User: The target is the DUF3426 domain-containing protein from Alphaproteobacteria, and the binder is a 64-residue minibinder. The structures and binding effects discussed here are all computed estimates, and only experiments could confirm them.
Target sequence: MLLWGNLARLWRRWRNSASAVQPPTLRLFFAPQAPWPSWHPTKTADGAAMLQIVVELEAANRTDRDIRIVRARLRDHPAEQTVFTIGSRRAGRFAKDQPVPPHARAHVVLMFFVRGRRYAPGQAFSDVVILGDDEGNEHRLKIGVRGR
Starting binder sequence: DERRRRIAEEFEYILKPVLRFVLRQAKRFQRGNPGGSGISIREIIEIAKSLLEQLEEIFRKREK

Predicted starting complex, target first:
């Protein structure tokens, strides 16, 4: 009895030390039928080249608490402006401050506006979406971005 | 003049990008309900509304 309790305590301590890297609070992925991330050339009012990059992804909350996505960025294409919205089919609402409920999935739509980049029509490139949550964690998803 | 410039900026920065997104979603809907995606007209409207509100707020702050 006492030996089992001590062994369990030691095993948990070893596991916690070995997994010092925080487990992800959100799992990011593409739904099977999600559209590919896409880019489209656009212009500012002063005629400068800009890309609109659109990403649709899912975020699954792996915790017992509400998690809010508070930041979004691209690793390789720094955006001048970013907007995003979060929601679920069940809620019937989309809002930037919509939480991902415990053990639930949310649909996330991201728009990045990147200045100073140009790609040929139909050209593809890769990047990493980085989402920050309200607990200070960062969550990453590798993406391929196709031209339209 | 400055009014025409502001209107053009609002169109290019706020309306055009969201309209392009909406049109892409509408084409998905017209081709039949693309499997898996499950996006509905209501969802498209709610996404567009949320994105437009955010972009309008950003543009308004820049005018200050």
């Amino acid at each position: 009895m006492l030996l089992w309790g001590n062994l369990a305590r030691l095993w948990r301590r070893w596991r916690n030390s070995a997994s010092a890297v925080q487990p992800p609070t959100l799992r990011l992925f593409f739904a099977p039928q999600a559209p590919w991330p896409s880019w489209h050339p656009t212009k500012t009012a002063d005629g400068a080249a800009m890309l609109q990059i659109v990403v649709e992804l899912e975020a699954a909350n792996r915790t017992d608490r509400d998690i809010r996505i508070v930041r979004a960025r691209l690793r390789d294409h720094p955006a001048e402006q970013t907007v995003f919205t979060i929601g679920s089919r069940r809620a019937g609402r989309f809002a930037k401050d919509q939480p991902v409920p415990p053990h639930a999935r949310a649909h996330v739509v991201l728009m990045f506006f990147v200045r100073g980049r140009r790609y040929a029509p139909g050209q593809a490139f890769s990047d990493v979406v980085i989402l920050g949550d309200d607990e200070g964690n960062e969550h990453r998803l590798k993406i391929g971005v196709r031209g339209r | 003049d400055e009014r025409r410039r502001r209107i053009a900026e609002e169109f290019e920065y706020i309306l055009k990008p969201v309209l392009r997104f909406v049109l892409r979603q509408a084409k998905r809907f017209q081709r039949g309900n693309p499997g898996g995606s499950g996006i509905s007209i209501r969802e498209i409207i709610e996404i567009a509304k949320s994105l437009l509100e955010q972009l309008e707020e950003i543009f308004r702050k820049r005018e200050k």
Take Ser50Gly first, on the binder's helix 2. How does that mutant compare with the start?

Expert: It comes out behind in the prediction, so the start remains the running best. Ser50 hydrogen-bonds to the target's Thr85 and packs against it. Gly50 has no side chain to do either, which probably explains the loss. The mutant's complex isn't modelled confidently enough to read new contacts.

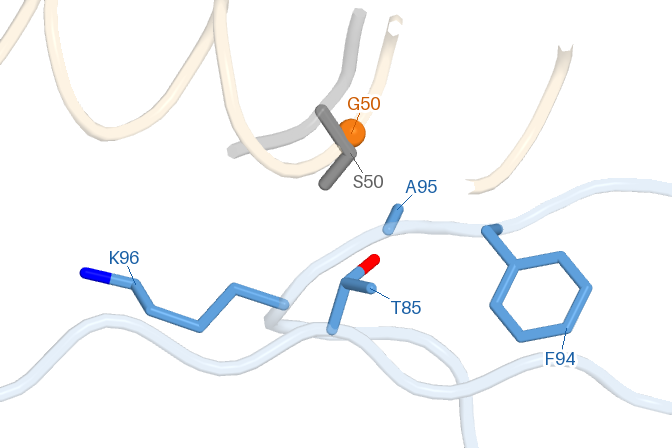
Ser50Gly in close-up, with the old side chain gray, the new residue orange and target residues Thr85, Phe94, Ala95 and Lys96 blue. These views use one predicted model apiece and draw its polar contacts as dashes; some don't hold up in repeat predictions, and the text doesn't count them.

User: Next, three edits on helix 1: Tyr13Met, Arg20Ser and Arg28Lys. What happens?

Expert: This mutant also comes out behind, and nothing is carried forward. In the running best, Tyr13 packs on the target's Gln81, Arg20 hydrogen-bonds to His40, and Arg28 packs on Pro35 and forms a salt bridge with Glu56. Ser20 is too short to replace much of an arginine, which may contribute, but the three edits can't be separated. The new pose is too uncertain to show what replaced those contacts.

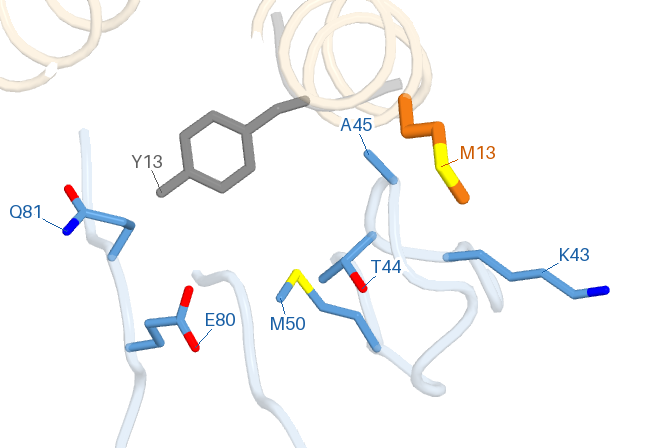
Tyr13Met, laid onto the earlier design's pose, near target residues Lys43, Thr44, Ala45, Met50, Glu80 and Gln81.

User: What about Tyr13Thr, Gln25Lys and Arg28Lys on helix 1, with Gln54Leu on helix 2?

Expert: The prediction puts this one far behind. Before the edits, Gln25 hydrogen-bonds to the target's Glu56, while Gln54 packs on Val83 and Lys96 and its side chain hydrogen-bonds to the backbone of Phe84. Leu54 can't make that hydrogen bond, a likely part of the cost. The shares of the other edits, including the smaller Thr13, are unknown, and the model gives no reliable new contacts.

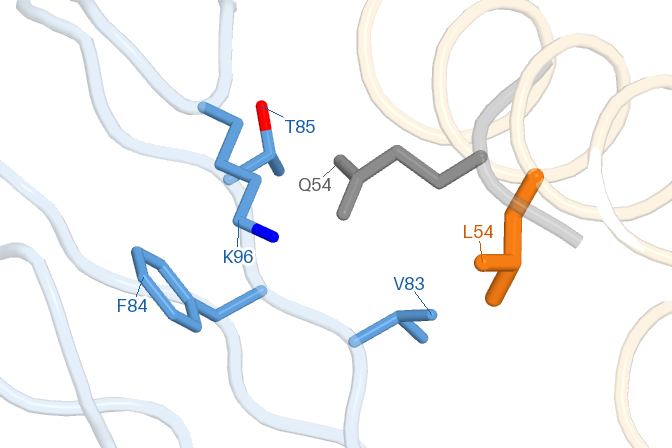
Gln54Leu, laid onto the earlier design's pose, beside target residues Val83, Phe84, Thr85 and Lys96.

User: Now a single edit in the loop between the helices, Ile39Tyr. Does it matter?

Expert: Yes, it comes out ahead and becomes the running best. Ile39 has no steady contact with the target. Tyr39 hydrogen-bonds to the target's Glu56 and packs on Phe94 and His107. An aromatic ring with a hydroxyl plausibly suits a spot offering both aromatic neighbours and an acid. Elsewhere, the binder's Glu12 gains a hydrogen bond to the target's Thr42.

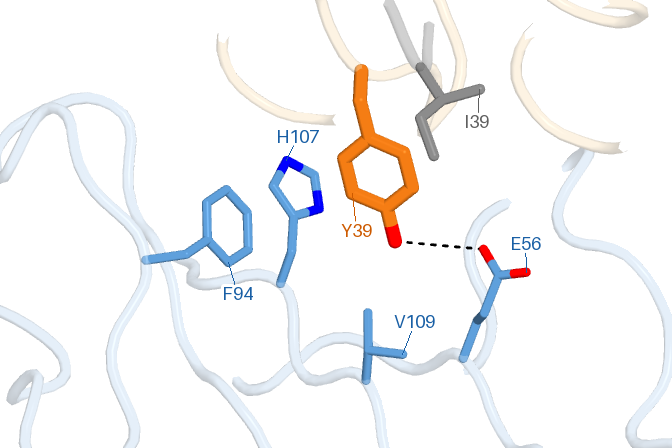
Ile39Tyr in close-up with target residues Glu56, Phe94, His107 and Val109.

User: With Tyr39 in place, take Ile47Thr, on helix 2.

Expert: That mutant falls far behind in the prediction, and Ile47 stays. Ile47 packs on the target's Thr85, Phe94 and Val109. Threonine is smaller and more polar, so it probably fills this greasy contact poorly. The modelled pose is too unsure to say what Thr47 touches.

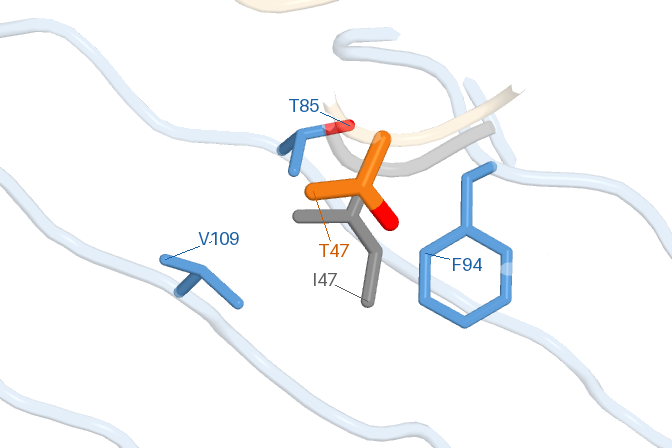
Ile47Thr in close-up with target residues Thr85, Phe94 and Val109.

User: And Gln25Glu on helix 1, together with Arg42Trp and Leu55Gln on helix 2?

Expert: Far behind again, so all three are dropped. Gln25 hydrogen-bonds to the target's Glu56, Arg42 makes only slight contact with Gly92, and Leu55 packs on Val83 and Phe113. Glu25 would set an acid facing an acid, and Gln55 puts a polar group among hydrophobic residues. Either could hurt, but the mutant doesn't isolate them, and its pose is unreliable.

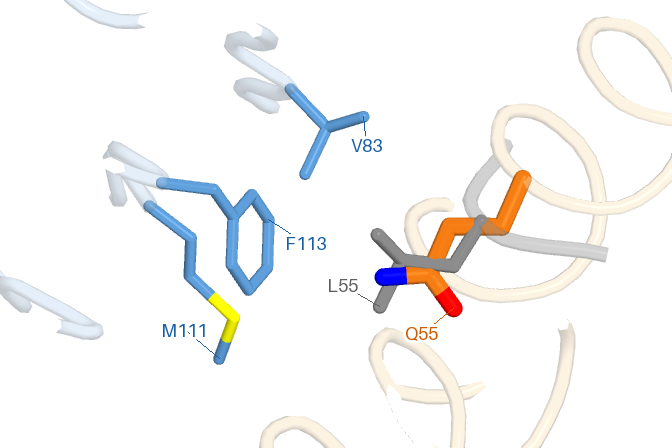
Leu55Gln in close-up with target residues Val83, Met111 and Phe113.

User: Try Glu10Gln and Ile14Leu on helix 1 with Ile47Met on helix 2.

Expert: This mutant comes out ahead, and all three edits are carried forward. Residue 10 has no steady target contact before or after. Leu14 now packs on the target's Gln81 and Phe113, where Ile14 had no steady contact. Met47 keeps Phe94 and Val109 but gives up Thr85. The new hydrophobic contact at 14 may help, though the credit belongs to the set. It comes despite lost hydrogen bonds from the binder's Glu12 and Gln25.

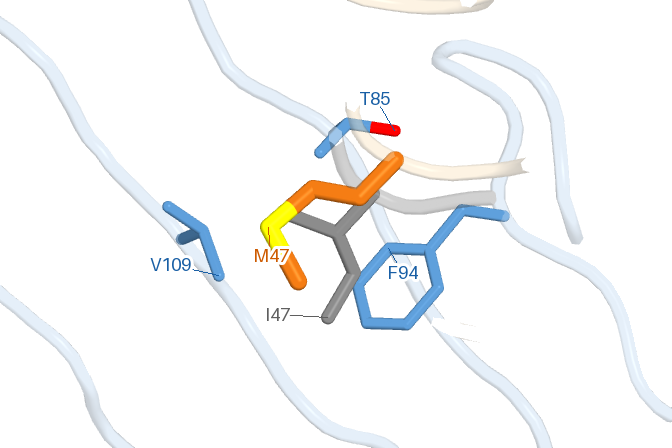
Ile47Met in close-up with target residues Thr85, Phe94 and Val109.

User: What if position 47 changes again, by Met47Val alone?

Expert: It drops far behind in the prediction, and Met47 stays. The contacts don't readily explain this: Val47 still packs on the target's Phe94 and Val109, and adds Thr85. Valine is smaller than methionine, so it may fill the space less well. Nearby shifts are mixed, with Leu14 losing Phe113 while Gln25 regains its hydrogen bond to Glu56.

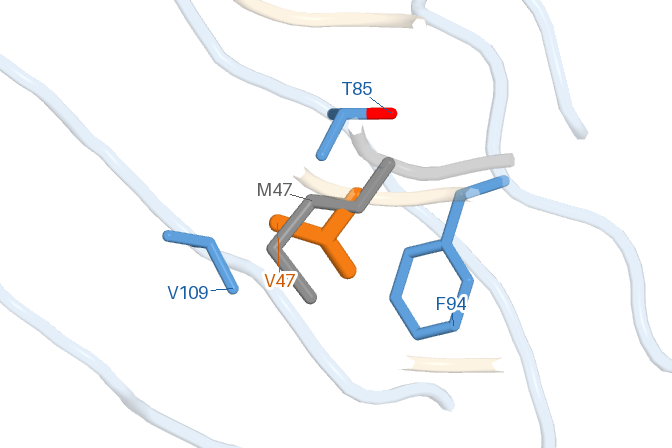
Met47Val in close-up with target residues Thr85, Phe94 and Val109.

User: Next come four edits: Tyr13Ile and Arg24Glu on helix 1, Gly38Leu in the loop, and Glu46Asp on helix 2.

Expert: Together they come out ahead, and all four join the running best. Tyr13 packs on the target's Thr44, Met50 and Phe113; Ile13 packs on Lys43 and Ala45 instead. Glu24 loses arginine's hydrogen bond to His40. Leu38 packs on Gln33 and Ala34, where Gly38 had no steady contact. Asp46 keeps Glu46's packing on Arg93 and Phe94 and adds a salt bridge with Arg93. The binder's Gln10 also gains side-chain hydrogen bonds to the backbone of Lys43 and Ala45. The added contacts may outweigh the lost ones, but no single edit can claim the gain.

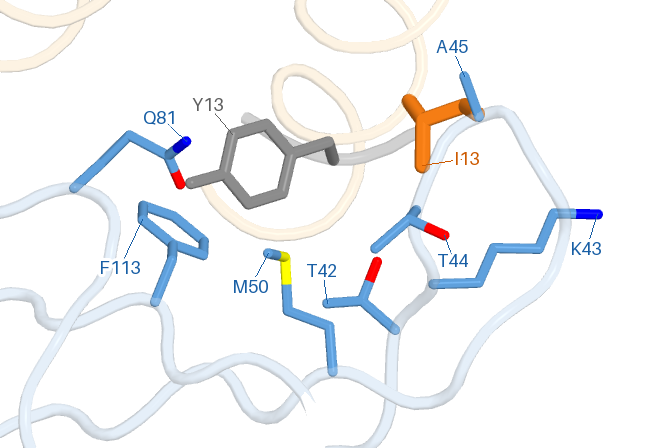
Tyr13Ile in close-up with target residues Thr42, Lys43, Thr44, Ala45, Met50, Gln81 and Phe113.

User: Does Leu14Gln, back on helix 1, change anything?

Expert: The prediction has it level with the running best, so Leu14 is kept. Both side chains pack on the target's Met50 and Phe113. Gln14 adds a hydrogen bond to Gln81, but the binder's Phe59 loses its packing on that same residue, so gain and loss may cancel.

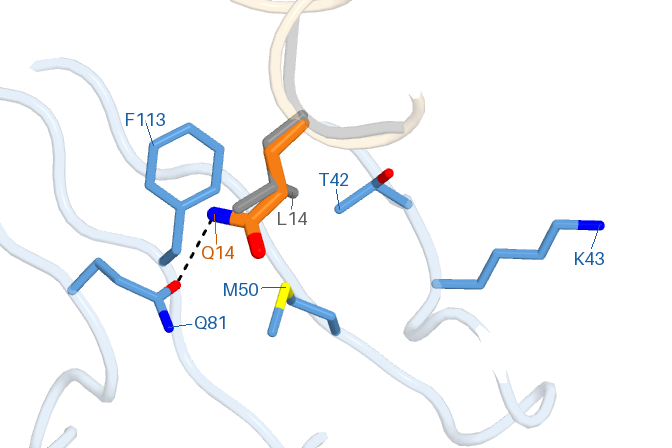
Leu14Gln in close-up with target residues Thr42, Lys43, Met50, Gln81 and Phe113.

User: And Glu9Lys, near the start of helix 1?

Expert: Level again, with no change to the running best. Glu9 packs on the target's Ala45. Lys9 does too, and its side chain hydrogen-bonds to Ala45's backbone. That extra bond seems to be worth little here, even with the charge reversed.

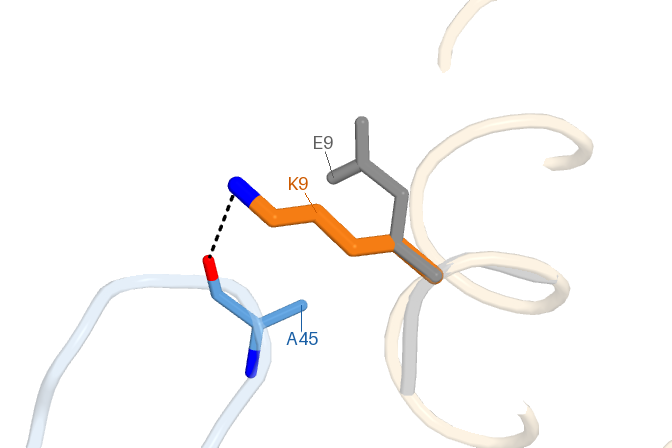
Glu9Lys in close-up with target residue Ala45.

User: Consider Gln10Ser on helix 1 with Asp46Gln and Met47Asn on helix 2.

Expert: This mutant lands far behind, and none of it is kept. Gln10 holds the backbone of the target's Lys43 and Ala45, Asp46 has its salt bridge with Arg93, and Met47 packs on Phe94 and Val109. Gln46 has no charge for a salt bridge, and Asn47 is polar where the neighbours are hydrophobic. Those are plausible costs, not separable ones, and the new pose is too doubtful to read.

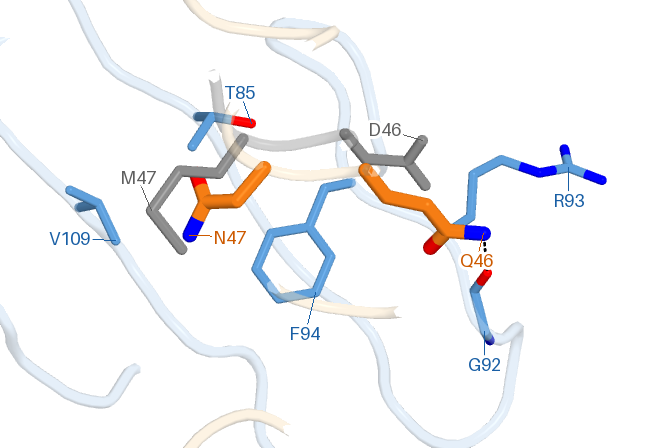
Met47Asn and Asp46Gln in close-up with target residues Thr85, Gly92, Arg93, Phe94 and Val109.

User: How about Met47Ile, Ile58Ala and Phe59Tyr on helix 2, plus Lys64Arg at the binder's end?

Expert: It comes out behind. Ile47 packs on the target's Phe94 and Val109 as Met47 does, and adds Thr85. But Ile58 and Phe59 both pack on Gln81, and Ala58 scarcely reaches it while Tyr59 has no steady contact. Residue 64 has none either way. The weakened grip on Gln81 is a reasonable suspect, though the binder's Gln10 also loses its bond to Lys43.

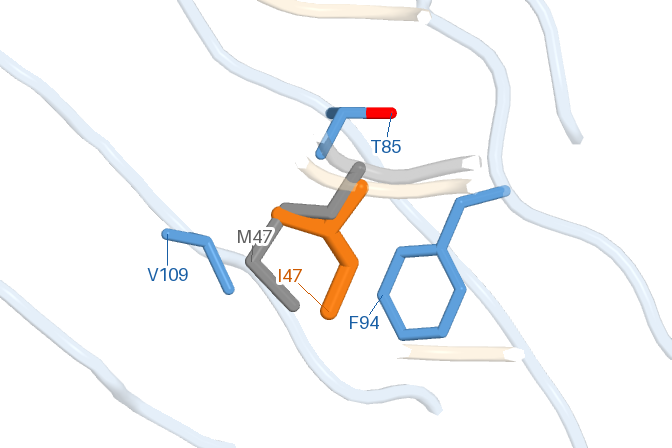
Met47Ile in close-up with target residues Thr85, Phe94 and Val109.

User: Now Leu14Arg on helix 1, Leu38Gln in the loop, and Arg42Glu and Phe59Tyr on helix 2.

Expert: Far behind in the prediction, so the running best stands. Arg14 gains a salt bridge with the target's Glu80 and still packs on Met50 and Phe113, but sits near the like-charged Arg115. Gln38 keeps Gln33 and loses Ala34. Glu42 loses Arg42's packing on Arg93, and Tyr59 all but loses Gln81. Gln10's contacts with Lys43, Thr44 and Ala45 vanish too. These combined losses may outweigh the new salt bridge.

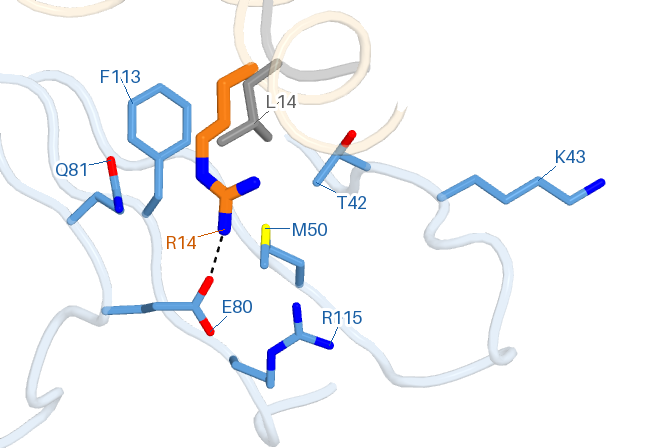
Leu14Arg in close-up with target residues Thr42, Lys43, Met50, Glu80, Gln81, Phe113 and Arg115.

User: What of Pro17Asn on helix 1 with Met47Ile and Leu51Met on helix 2?

Expert: This mutant comes out level, and the running best is unchanged. Asn17 keeps the backbone hydrogen bond to the target's Gln52 and adds one to Thr42. Ile47 again adds Thr85. Met51 keeps Val83 and Phe84, trading Thr85 for Val109 and Met111. Hydrophobic side chains remain at 47 and 51, which may be why little changes.

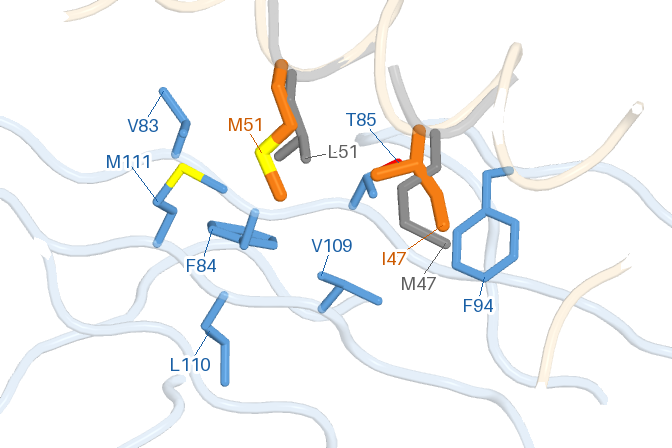
Leu51Met and Met47Ile in close-up with target residues Val83, Phe84, Thr85, Phe94, Val109, Leu110 and Met111.

User: Then Gln25His on helix 1 with Arg42Glu and Gln54Ile on helix 2?

Expert: Far behind. His25 keeps the hydrogen bond to the target's Glu56 and adds packing on Pro35, so its contacts show no fault. Glu42 again loses Arg93. Ile54 still packs on Val83 and Lys96 but can't replace Gln54's hydrogen bond to Phe84's backbone, a probable cost. Gln10's contacts disappear here as well, and the edits' shares remain unknown.

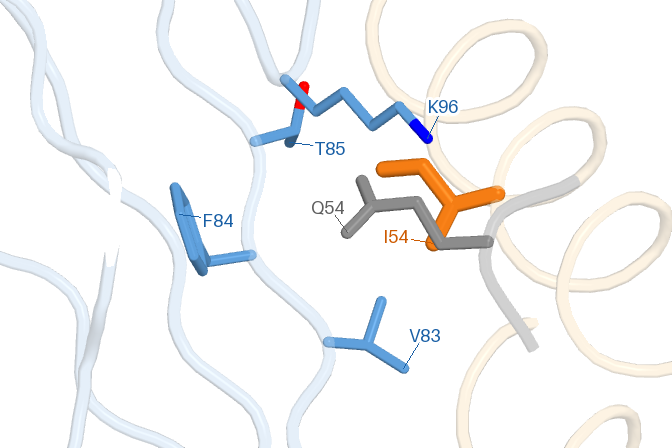
Gln54Ile in close-up with target residues Val83, Phe84, Thr85 and Lys96.

User: And Phe21Ile on helix 1 with Asp46Trp and Leu51Tyr on helix 2?

Expert: That comes out far behind too. Phe21 packs on the target's Val54, Glu56, Val109 and Met111; the smaller Ile21 keeps only Val54 and Met111. Trp46 still packs on Arg93 and Phe94 but has no charge for the salt bridge. Tyr51 actually gains contacts, including a hydrogen bond to Val109's backbone. The losses at 21 and 46 may matter more, but this mutant can't divide the blame.

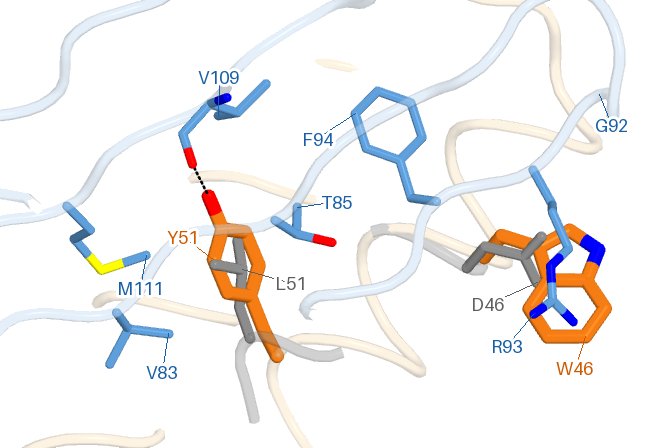
Leu51Tyr and Asp46Trp in close-up with target residues Val83, Thr85, Gly92, Arg93, Phe94, Val109 and Met111.

User: Which design is best overall, then?

Expert: The one carrying Glu10Gln, Tyr13Ile, Ile14Leu, Arg24Glu, Gly38Leu, Ile39Tyr, Glu46Asp and Ile47Met. It comes out far ahead of the start in the prediction.
Best design's sequence: DERRRRIAEQFEILLKPVLRFVLEQAKRFQRGNPGGSLYSIREIIDMAKSLLEQLEEIFRKREK

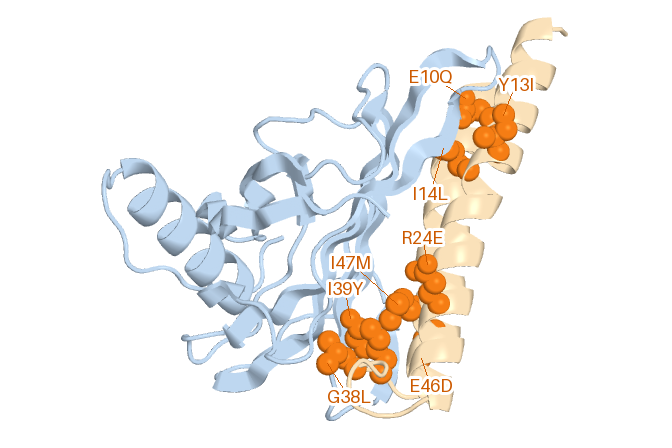
The whole final complex, with the target pale blue, the binder pale orange and the side chains that differ from the start as orange spheres.

User: What does this target want from a binder?

Expert: The predictions favor a hydrophobic core with polar contacts around it. At the core, binder residues 21, 47, 51 and 55 meet the target's Val54, Val83, Phe94, Val109 and Met111. Position 47 has the clearest evidence: threonine and valine each fail badly alone, while methionine serves well and isoleucine can be tolerated. Keep Phe21 and Leu55, whose replacements appear only in mutants that fall far behind; at 51, methionine seems acceptable.

Tyrosine at 39 is the clearest single gain, meeting Glu56, Phe94 and His107. Ser50 is worth keeping for Thr85. Gln54, which reaches Phe84's backbone, is probably worth keeping too, since leucine and isoleucine both appear in failing sets. An acid at 46 suits Arg93, and Gln10 suits the backbone of Lys43 and Ala45, though both rest on grouped edits. Positions 9 and 14 look more forgiving: lysine at 9 and glutamine at 14 each change nothing overall.

Avoid small or polar side chains at 47, and be wary of replacing Arg42 or Gln25, since every mutant that does so falls far behind, always with other edits present. An added contact is no guarantee either: Val47 gains one and still loses heavily.